# Nanobody variants against a Wohlfahrtiimonas STAS domain

The target is a STAS domain-containing protein from Wohlfahrtiimonas, or possibly one domain of it.

Target sequence: MSDCLKATGQGVYQLIGEFNKFTIPEYDRVIRTAFKNEAPSLLSLNAVSRCDSAFVALLISYKHDYPSLALDAIPEQLSKLLMLYNVANWFTH

Starting nanobody, numbered sequentially along the chain: QLQLVESGGGLVQAGGSMRLSCAASRNIRRYVVGWHRQAPGKQRELVAKIFYGLTNYADSVKGRFTISRDNTKNTVYLQMNSLKVEDTAVYYCAASLGLDDYDYWGQGTQVTVSS

Predicted structure:
Amino acid sequence: MSDCLKATGQGVYQLIGEFNKFTIPEYDRVIRTAFKNEAPSLLSLNAVSRCDSAFVALLISYKHDYPSLALDAIPEQLSKLLMLYNVANWFTH
Amino acid sequence: QLQLVESGGGLVQAGGSMRLSCAASRNIRRYVVGWHRQAPGKQRELVAKIFYGLTNYADSVKGRFTISRDNTKNTVYLQMNSLKVEDTAVYYCAASLGLDDYDYWGQGTQVTVSS
């Protein structure tokens, strides 16, 4: 049911699985429902297996809506995408 | 299913201004929305795109065109100033969940700039 998200408490979440344009519409709905219940402060990305520019866009949307949000355990592929789209500094302190 | 409808095109004299609108059938806050154009015999090219606080423009239109959005109306605008004959094209609104791979397209609106 909520295979894409694990909440560990106090605004800390882990994203899980493959995030692309085909999976994001449903995953975003699940994730935002959880975020409304407890606003995120940290997203761990160590369990994200594959991602593309749609995932980058999703993260930008979360940072816009939750300005204090930070990322943890950023996969190297995603780090390269963040640099390519010139948004890497949005997610560092 | 997201539907996009362009409006505001027409005939304008060189040096003039025109505003295009792209109305979406549902909330587009999470989509990258871009204006593209295609002149006769040429490939379609990105003109401008917007996503939250991020905007990007083709070099040929920087300083003359402005993309904006009204979240309350699910509408994205392209303000075109200092129009040139080479701006003549069909203008398309497009949307994507990614940053540069557009999946949804409007029907297009003709912009004709006369000298």
């Amino acid at each position: 049911m909520s295979d894409c998200l694990k909440a560990t408490g106090q605004g800390v979440y882990q994203l899980i699985g493959e995030f692309n344009k085909f999976t994001i519409p449903e995953y975003d709905r699940v994730i935002r429902t959880a975020f409304k219940n407890e606003a995120p402060s940290l997203l761990s990305l160590n369990a994200v297996s594959r991602c593309d520019s749609a995932f980058v866009a999703l993260l930008i949307s979360y940072k816009h809506d939750y300005p204090s949000l930070a990322l943890d355990a950023i996969p190297e592929q995603l780090s390269k995408l963040l640099m390519l789209y010139n948004v890497a500094n949005w997610f560092t302190h | 299913q997201l539907q996009l409808v362009e409006s505001g095109g027409g005939l304008v004299q060189a040096g003039g201004s025109m505003r295009l609108s792209c109305a979406a059938s549902r909330n587009i806050r999470r989509y990258v929305v871009g204006w593209h154009r295609q002149a006769p015999g040429k490939q379609r090219e990105l003109v401008a795109k917007i996503f939250y606080g991020l905007t990007n423009y083709a070099d040929s239109v920087k300083g003359r065109f402005t993309i904006s959005r009204d979240n309350t109306k699910n509408t994205v605008y392209l303000q075109m100033n200092s129009l040139k004959v080479e701006d003549t094209a069909v203008y398309y609104c497009a949307a994507s969940l990614g940053l540069d791979d557009y999946d949804y397209w409007g029907q297009g609106t003709q912009v004709t700039v006369s000298s």

Every structure and outcome here comes from computation, and none is measured.

## 1. R30A

Q: In the binder's CDR1, R30 forms a salt bridge with target D28 and lies against the like-charged target R32. What does R30A do?

A: Predicted binding is weaker, so the starting design remains the incumbent, the best so far. The variant has no reliable pose, but losing the salt bridge probably costs more than relief from repulsion repays.

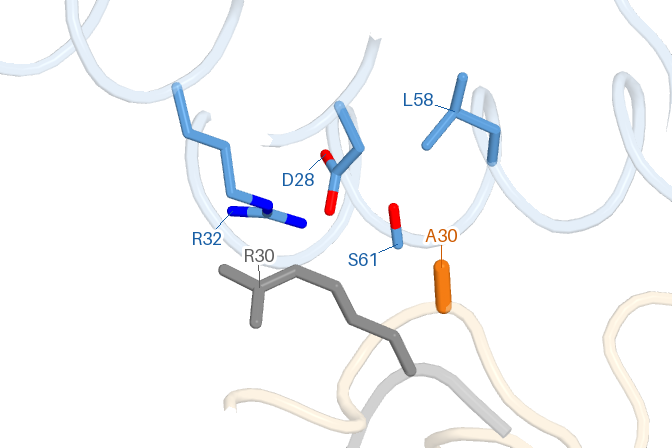
R30A near target D28, R32, L58 and S61, with the old side chain gray, the new one orange and target residues blue. Only one of the repeated predictions is pictured each time, with dashes for its possible hydrogen bonds; the text goes by what most predictions agree on, which may be fewer bonds.

## 2. R30H

Q: R30H puts histidine in place of the arginine paired with target D28. How does it fare?

A: It comes out behind in the prediction, and its placement is uncertain. Histidine is shorter and mostly neutral, so it is likely a poor partner for the carboxylate.

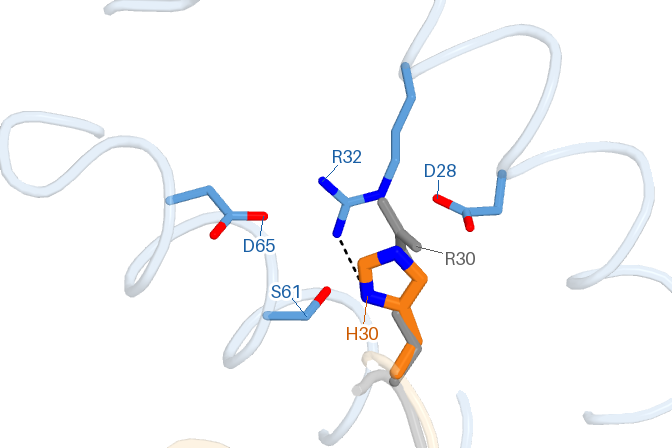
R30H beside target D28, R32, S61 and D65.

## 3. R30Y

Q: Binder R30 also rests its long side chain against target D28 and R32. What happens with the aromatic substitution R30Y?

A: Predicted affinity falls, and no dependable pose emerges. Together with the alanine and histidine results, this suggests that arginine's charge and reach matter more than bulk. R30 stays.

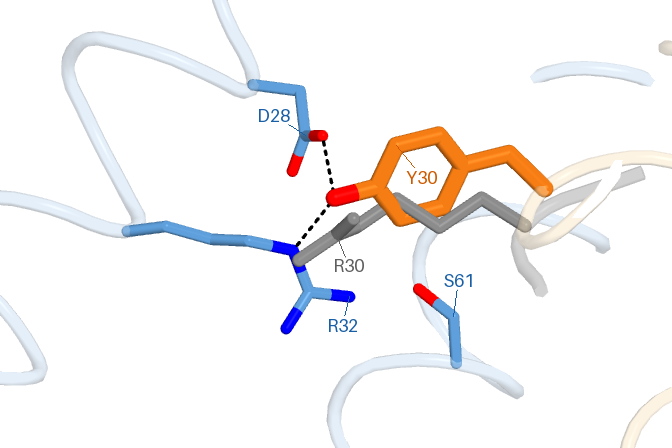
R30Y with target D28, R32 and S61.

## 4. G98S

Q: G98, in the binder's CDR3, only grazes target S53, A54 and A57. What follows from G98S?

A: Predicted binding is essentially unchanged, and the incumbent keeps glycine. The serine sits against target A54, and binder D100 gains a hydrogen bond to target S53. A small side chain seems to fit without adding much.

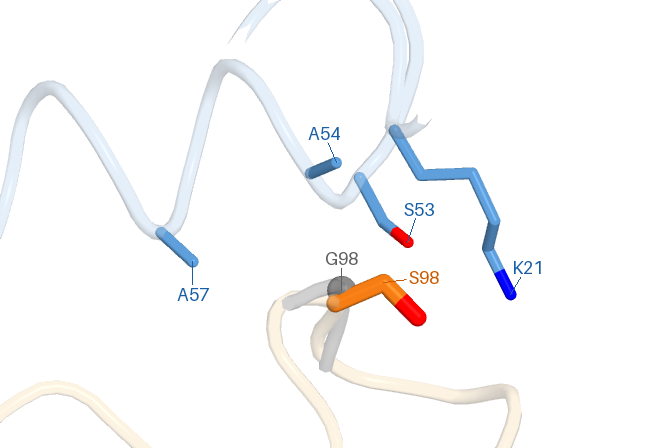
G98S among target K21, S53, A54 and A57.

## 5. R29K

Q: Binder R29, in CDR1, makes a salt bridge with target D65. How does R29K compare?

A: The two come out about level in the prediction, so R29 stays. Keeping the positive charge may suffice, or the position may matter little. The pose is too uncertain to say.

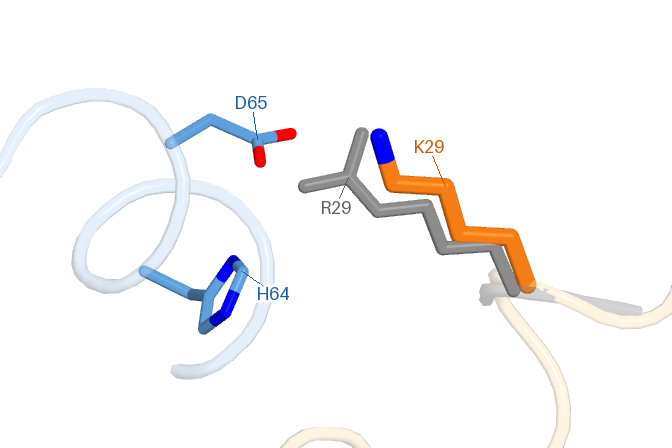
R29K near target H64 and D65.

## 6. L99G

Q: Binder L99, in CDR3, nestles among target S53, V56, A57 and Y85, and its backbone hydrogen-bonds to that serine. What is the effect of L99G?

A: The substitution is computed to be unfavorable and is dropped. No trustworthy pose is available, but glycine presumably leaves a hydrophobic patch uncovered and loosens the loop.

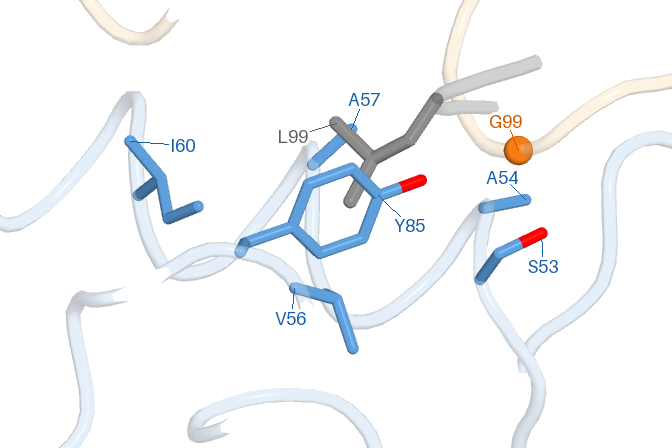
L99G with target S53, A54, V56, A57, I60 and Y85.

## 7. Y52D

Q: In the binder's CDR2, Y52 lies against target S61 and H64. What does Y52D bring?

A: It is predicted to diminish binding, so tyrosine stays. The variant cannot be placed with confidence. A short, charged aspartate probably cannot cover the helix surface that the ring occupies.

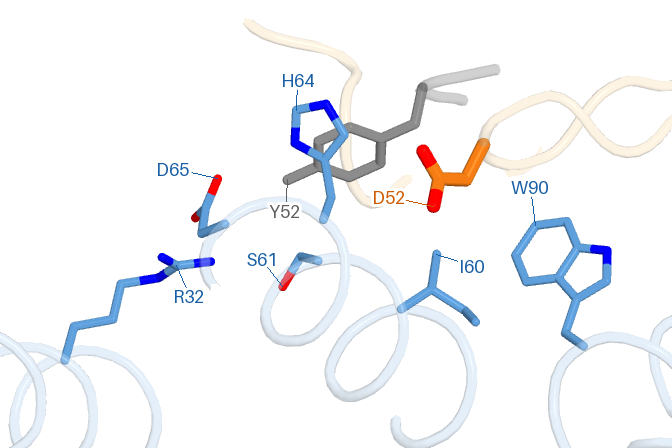
Y52D amid target R32, I60, S61, H64, D65 and W90.

## 8. F51Y

Q: Binder F51, in CDR2, rests on target A57 and I60. What comes of adding a hydroxyl through F51Y?

A: Predicted affinity holds about steady, and F51 remains. Tyrosine keeps the ring's contacts and hydrogen-bonds to the backbone of target A57. That bond may merely repay the cost of stripping water from the hydroxyl.

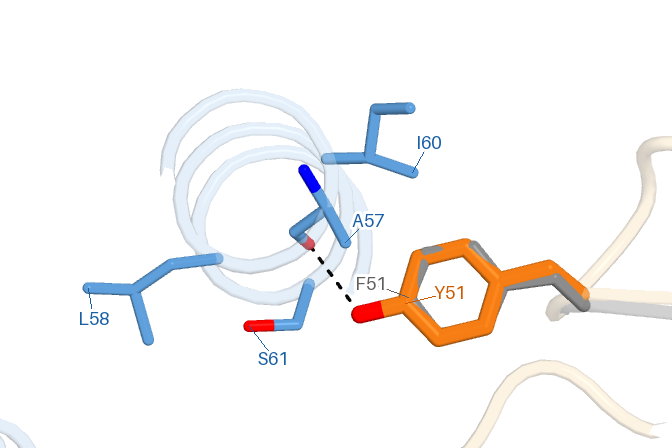
F51Y beside target A57, L58, I60 and S61.

## 9. L97E

Q: Binder L97, in CDR3, leans on target P25. How does L97E fare?

A: The variant comes out behind in the prediction and is set aside. Its binding geometry is unresolved, though a charged glutamate is plausibly a worse match than leucine for proline's nonpolar ring.

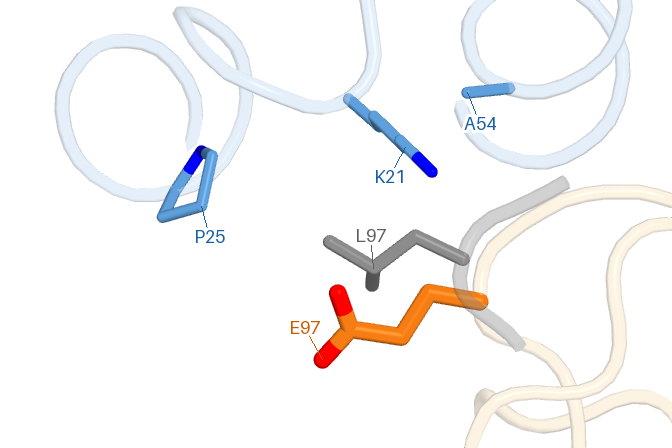
L97E near target K21, P25 and A54.

## 10. G98F

Q: G98F places a large ring where the binder's glycine lightly brushes target S53, A54 and A57. What is the result?

A: Predicted binding is weaker, with no convincing pose, and glycine stays. Since serine is tolerated here, crowding is a likelier cause than a strict need for glycine.

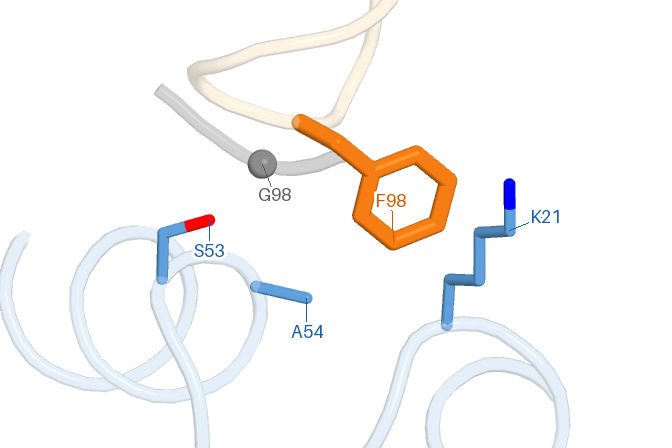
G98F with target K21, S53 and A54.

## 11. L54Y

Q: Binder L54, in CDR2, contacts target I60 and W90. What does L54Y do?

A: Predicted affinity rises, and this variant becomes the incumbent. Y54 lies against target I60 and V87 and hydrogen-bonds to the backbone of target Y85. Tyrosine likely suits a hydrophobic patch with a polar backbone group at its edge.

Elsewhere, binder F51 gains contact with target S61, binder R30 leaves target R32, and binder D101 loses its salt bridge to target K21.

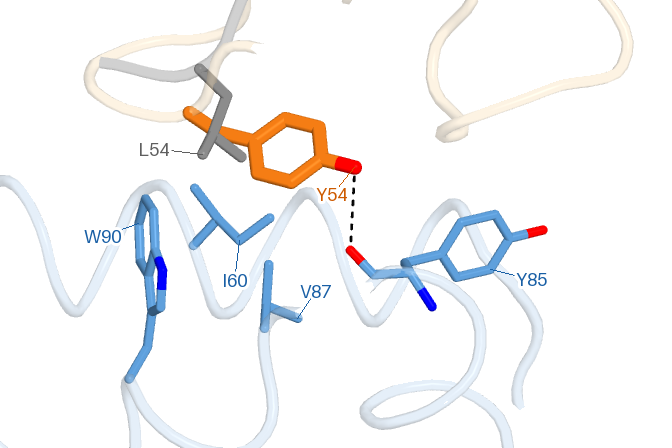
L54Y among target I60, Y85, V87 and W90.

## 12. K49Q

Q: Binder K49, in CDR2, has no consistent contact with the target. What follows from K49Q?

A: Predicted binding is far stronger, and Q49 joins Y54 in the incumbent. The glutamine only skims target Y85. Binder D100 gains a backbone hydrogen bond to target S53, while binder R29 loses its salt bridge to target D65 and binder L99 leaves target A57.

These contacts do not explain so large a gain. Removing a positive charge beside a largely nonpolar surface may help.

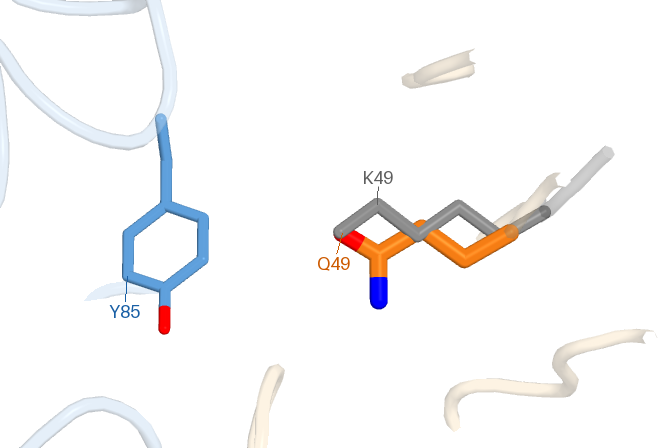
K49Q beside target Y85.

## 13. G53D

Q: Binder G53, in CDR2, scarcely reaches target H64 and W90. What is the effect of G53D?

A: The substitution is computed to be favorable and is carried forward with Q49 and Y54. Aspartate settles against both target residues and hydrogen-bonds to H64. It appears to fill vacant space while giving the histidine a polar partner.

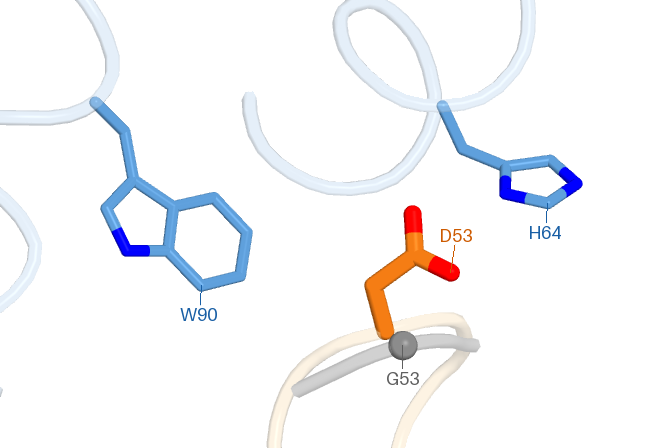
G53D with target H64 and W90.

## 14. Y102F

Q: Binder Y102, in CDR3, makes no lasting contact with the target. What happens when Y102F removes its hydroxyl?

A: Predicted affinity falls, so Y102 stays. Phenylalanine makes no lasting contact either. Binder R30 and D100 gain packing against target R32 and Y85, respectively, but hydrogen bonds vanish between binder Y54 and the target Y85 backbone, and between binder D100 and target S53. The hydroxyl may act indirectly by supporting the binding loops.

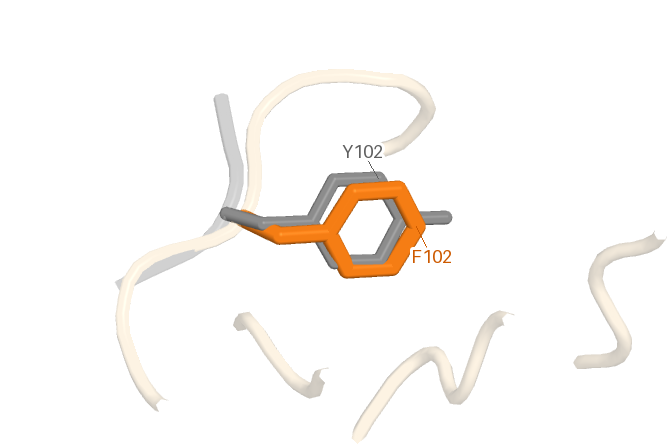
Y102F, with no target residue close enough to draw.

## 15. Y54L

Q: In the incumbent, Y54 touches target I60, Y85, V87 and W90 and hydrogen-bonds to the Y85 backbone. How does returning to leucine through Y54L fare in this setting?

A: It comes out far behind in the prediction, and tyrosine is retained. Leucine makes only glancing contact with target I60, V87 and W90. Binder D53 loses its hold on target H64, and binder F51 leaves target S61.

Binder R29, R30 and L99 regain contacts with target D65, R32 and A57, respectively, without making up the loss. The tyrosine seems to seat its CDR2 neighbors as well as itself.

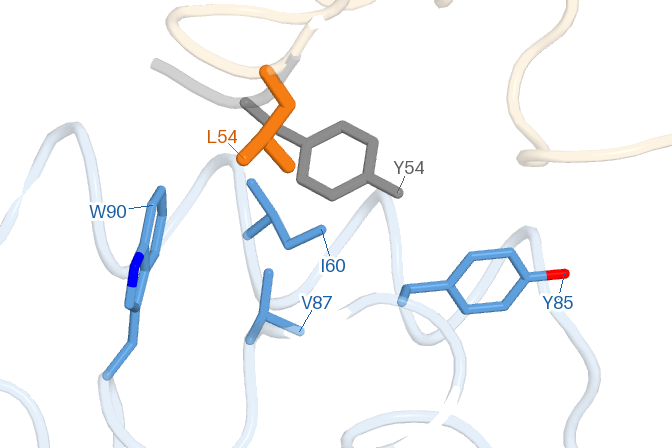
Y54L among target I60, Y85, V87 and W90.

## 16. Q49K

Q: The incumbent's Q49 has no persistent target contact. What does restoring lysine through Q49K do?

A: It is predicted to diminish binding sharply, so Q49 stays. Lysine also lacks a persistent contact, while binder L97 gains contact with target K21, and binder L99 with target A57 and I60. The contacts again leave the outcome unexplained. Lysine's charge may be costly to shield from water, or may disturb nearby loops.

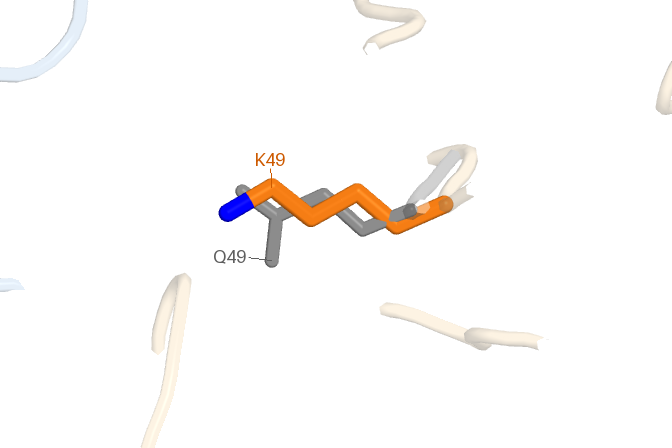
Q49K, with no target residue near enough to show.

## 17. Y52K

Q: Binder Y52 still rests on target S61 and H64. How does Y52K compare?

A: Predicted binding is much weaker, and the incumbent stands. No reliable pose emerges. A flexible, charged lysine is probably a poor replacement for a flat ring.

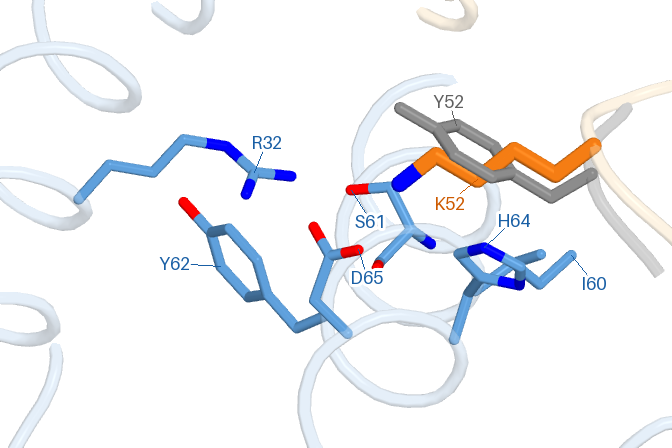
Y52K laid onto the earlier design's pose, with target R32, I60, S61, Y62, H64 and D65.

## 18. Y52T

Q: Y52T swaps the binder's ring against target S61 and H64 for a small, neutral side chain with a hydroxyl. What is the result?

A: Predicted affinity falls steeply, the pose is uncertain, and Y52 stays. Acidic, basic and neutral polar replacements all trail tyrosine, which suggests that its broad aromatic surface is what counts.

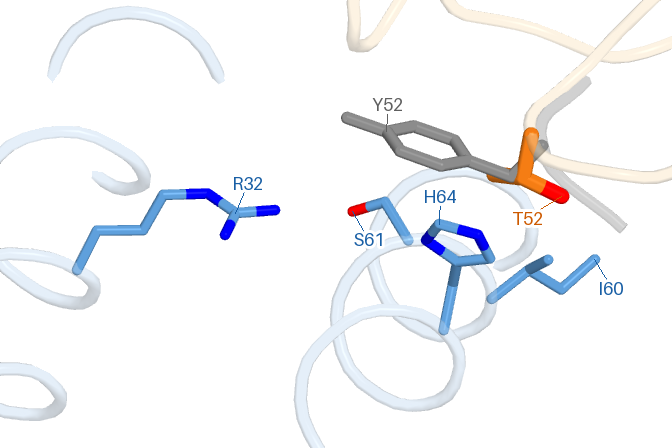
Y52T near target R32, I60, S61 and H64.

## What the predictions favor

The best design overall carries K49Q, G53D and L54Y. It comes out far ahead of the start in the prediction, with a confidently modelled interface.

Its sequence: QLQLVESGGGLVQAGGSMRLSCAASRNIRRYVVGWHRQAPGKQRELVAQIFYDYTNYADSVKGRFTISRDNTKNTVYLQMNSLKVEDTAVYYCAASLGLDDYDYWGQGTQVTVSS

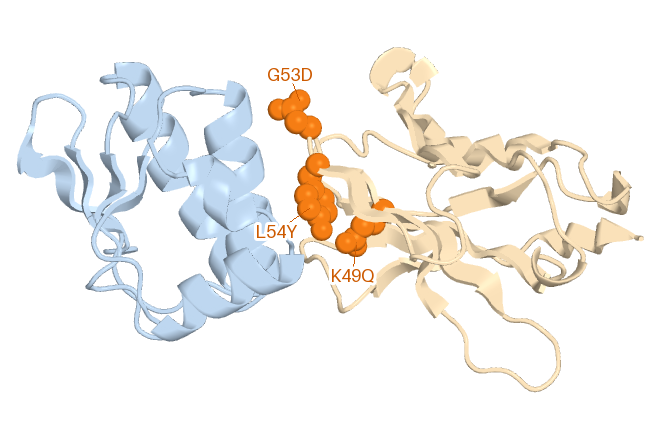
The whole final complex, with the target pale blue, the binder pale orange and side chains that differ from the start as orange spheres.

The predictions favor an aromatic CDR2 laid across the target's helices. Binder F51 covers target A57, I60 and S61, and tyrosine does about as well there in the starting design. Binder Y52 covers target S61 and H64. At binder position 54, tyrosine is preferred to leucine, reaching target I60, V87 and W90 and bonding to the backbone of target Y85. Between these tyrosines, binder D53 offers a short polar partner to target H64.

In CDR3, the modelled interface uses nonpolar side chains: binder L97 on target P25, and binder L99 on target V56 and Y85. The L99 backbone hydrogen-bonds to target S53, and binder D100 to target S53 and Y85. Salt bridges join binder R30 to target D28 and binder D103 to target K21, although no variant tests D100 or D103 directly.

The predictions disfavor lysine at binder position 49, a bulky ring at 98, an acid at 97, and loss of the R30 charge, the Y52 ring or the L99 side chain. They also favor keeping binder Q49 and Y102, even though neither steadily touches the target.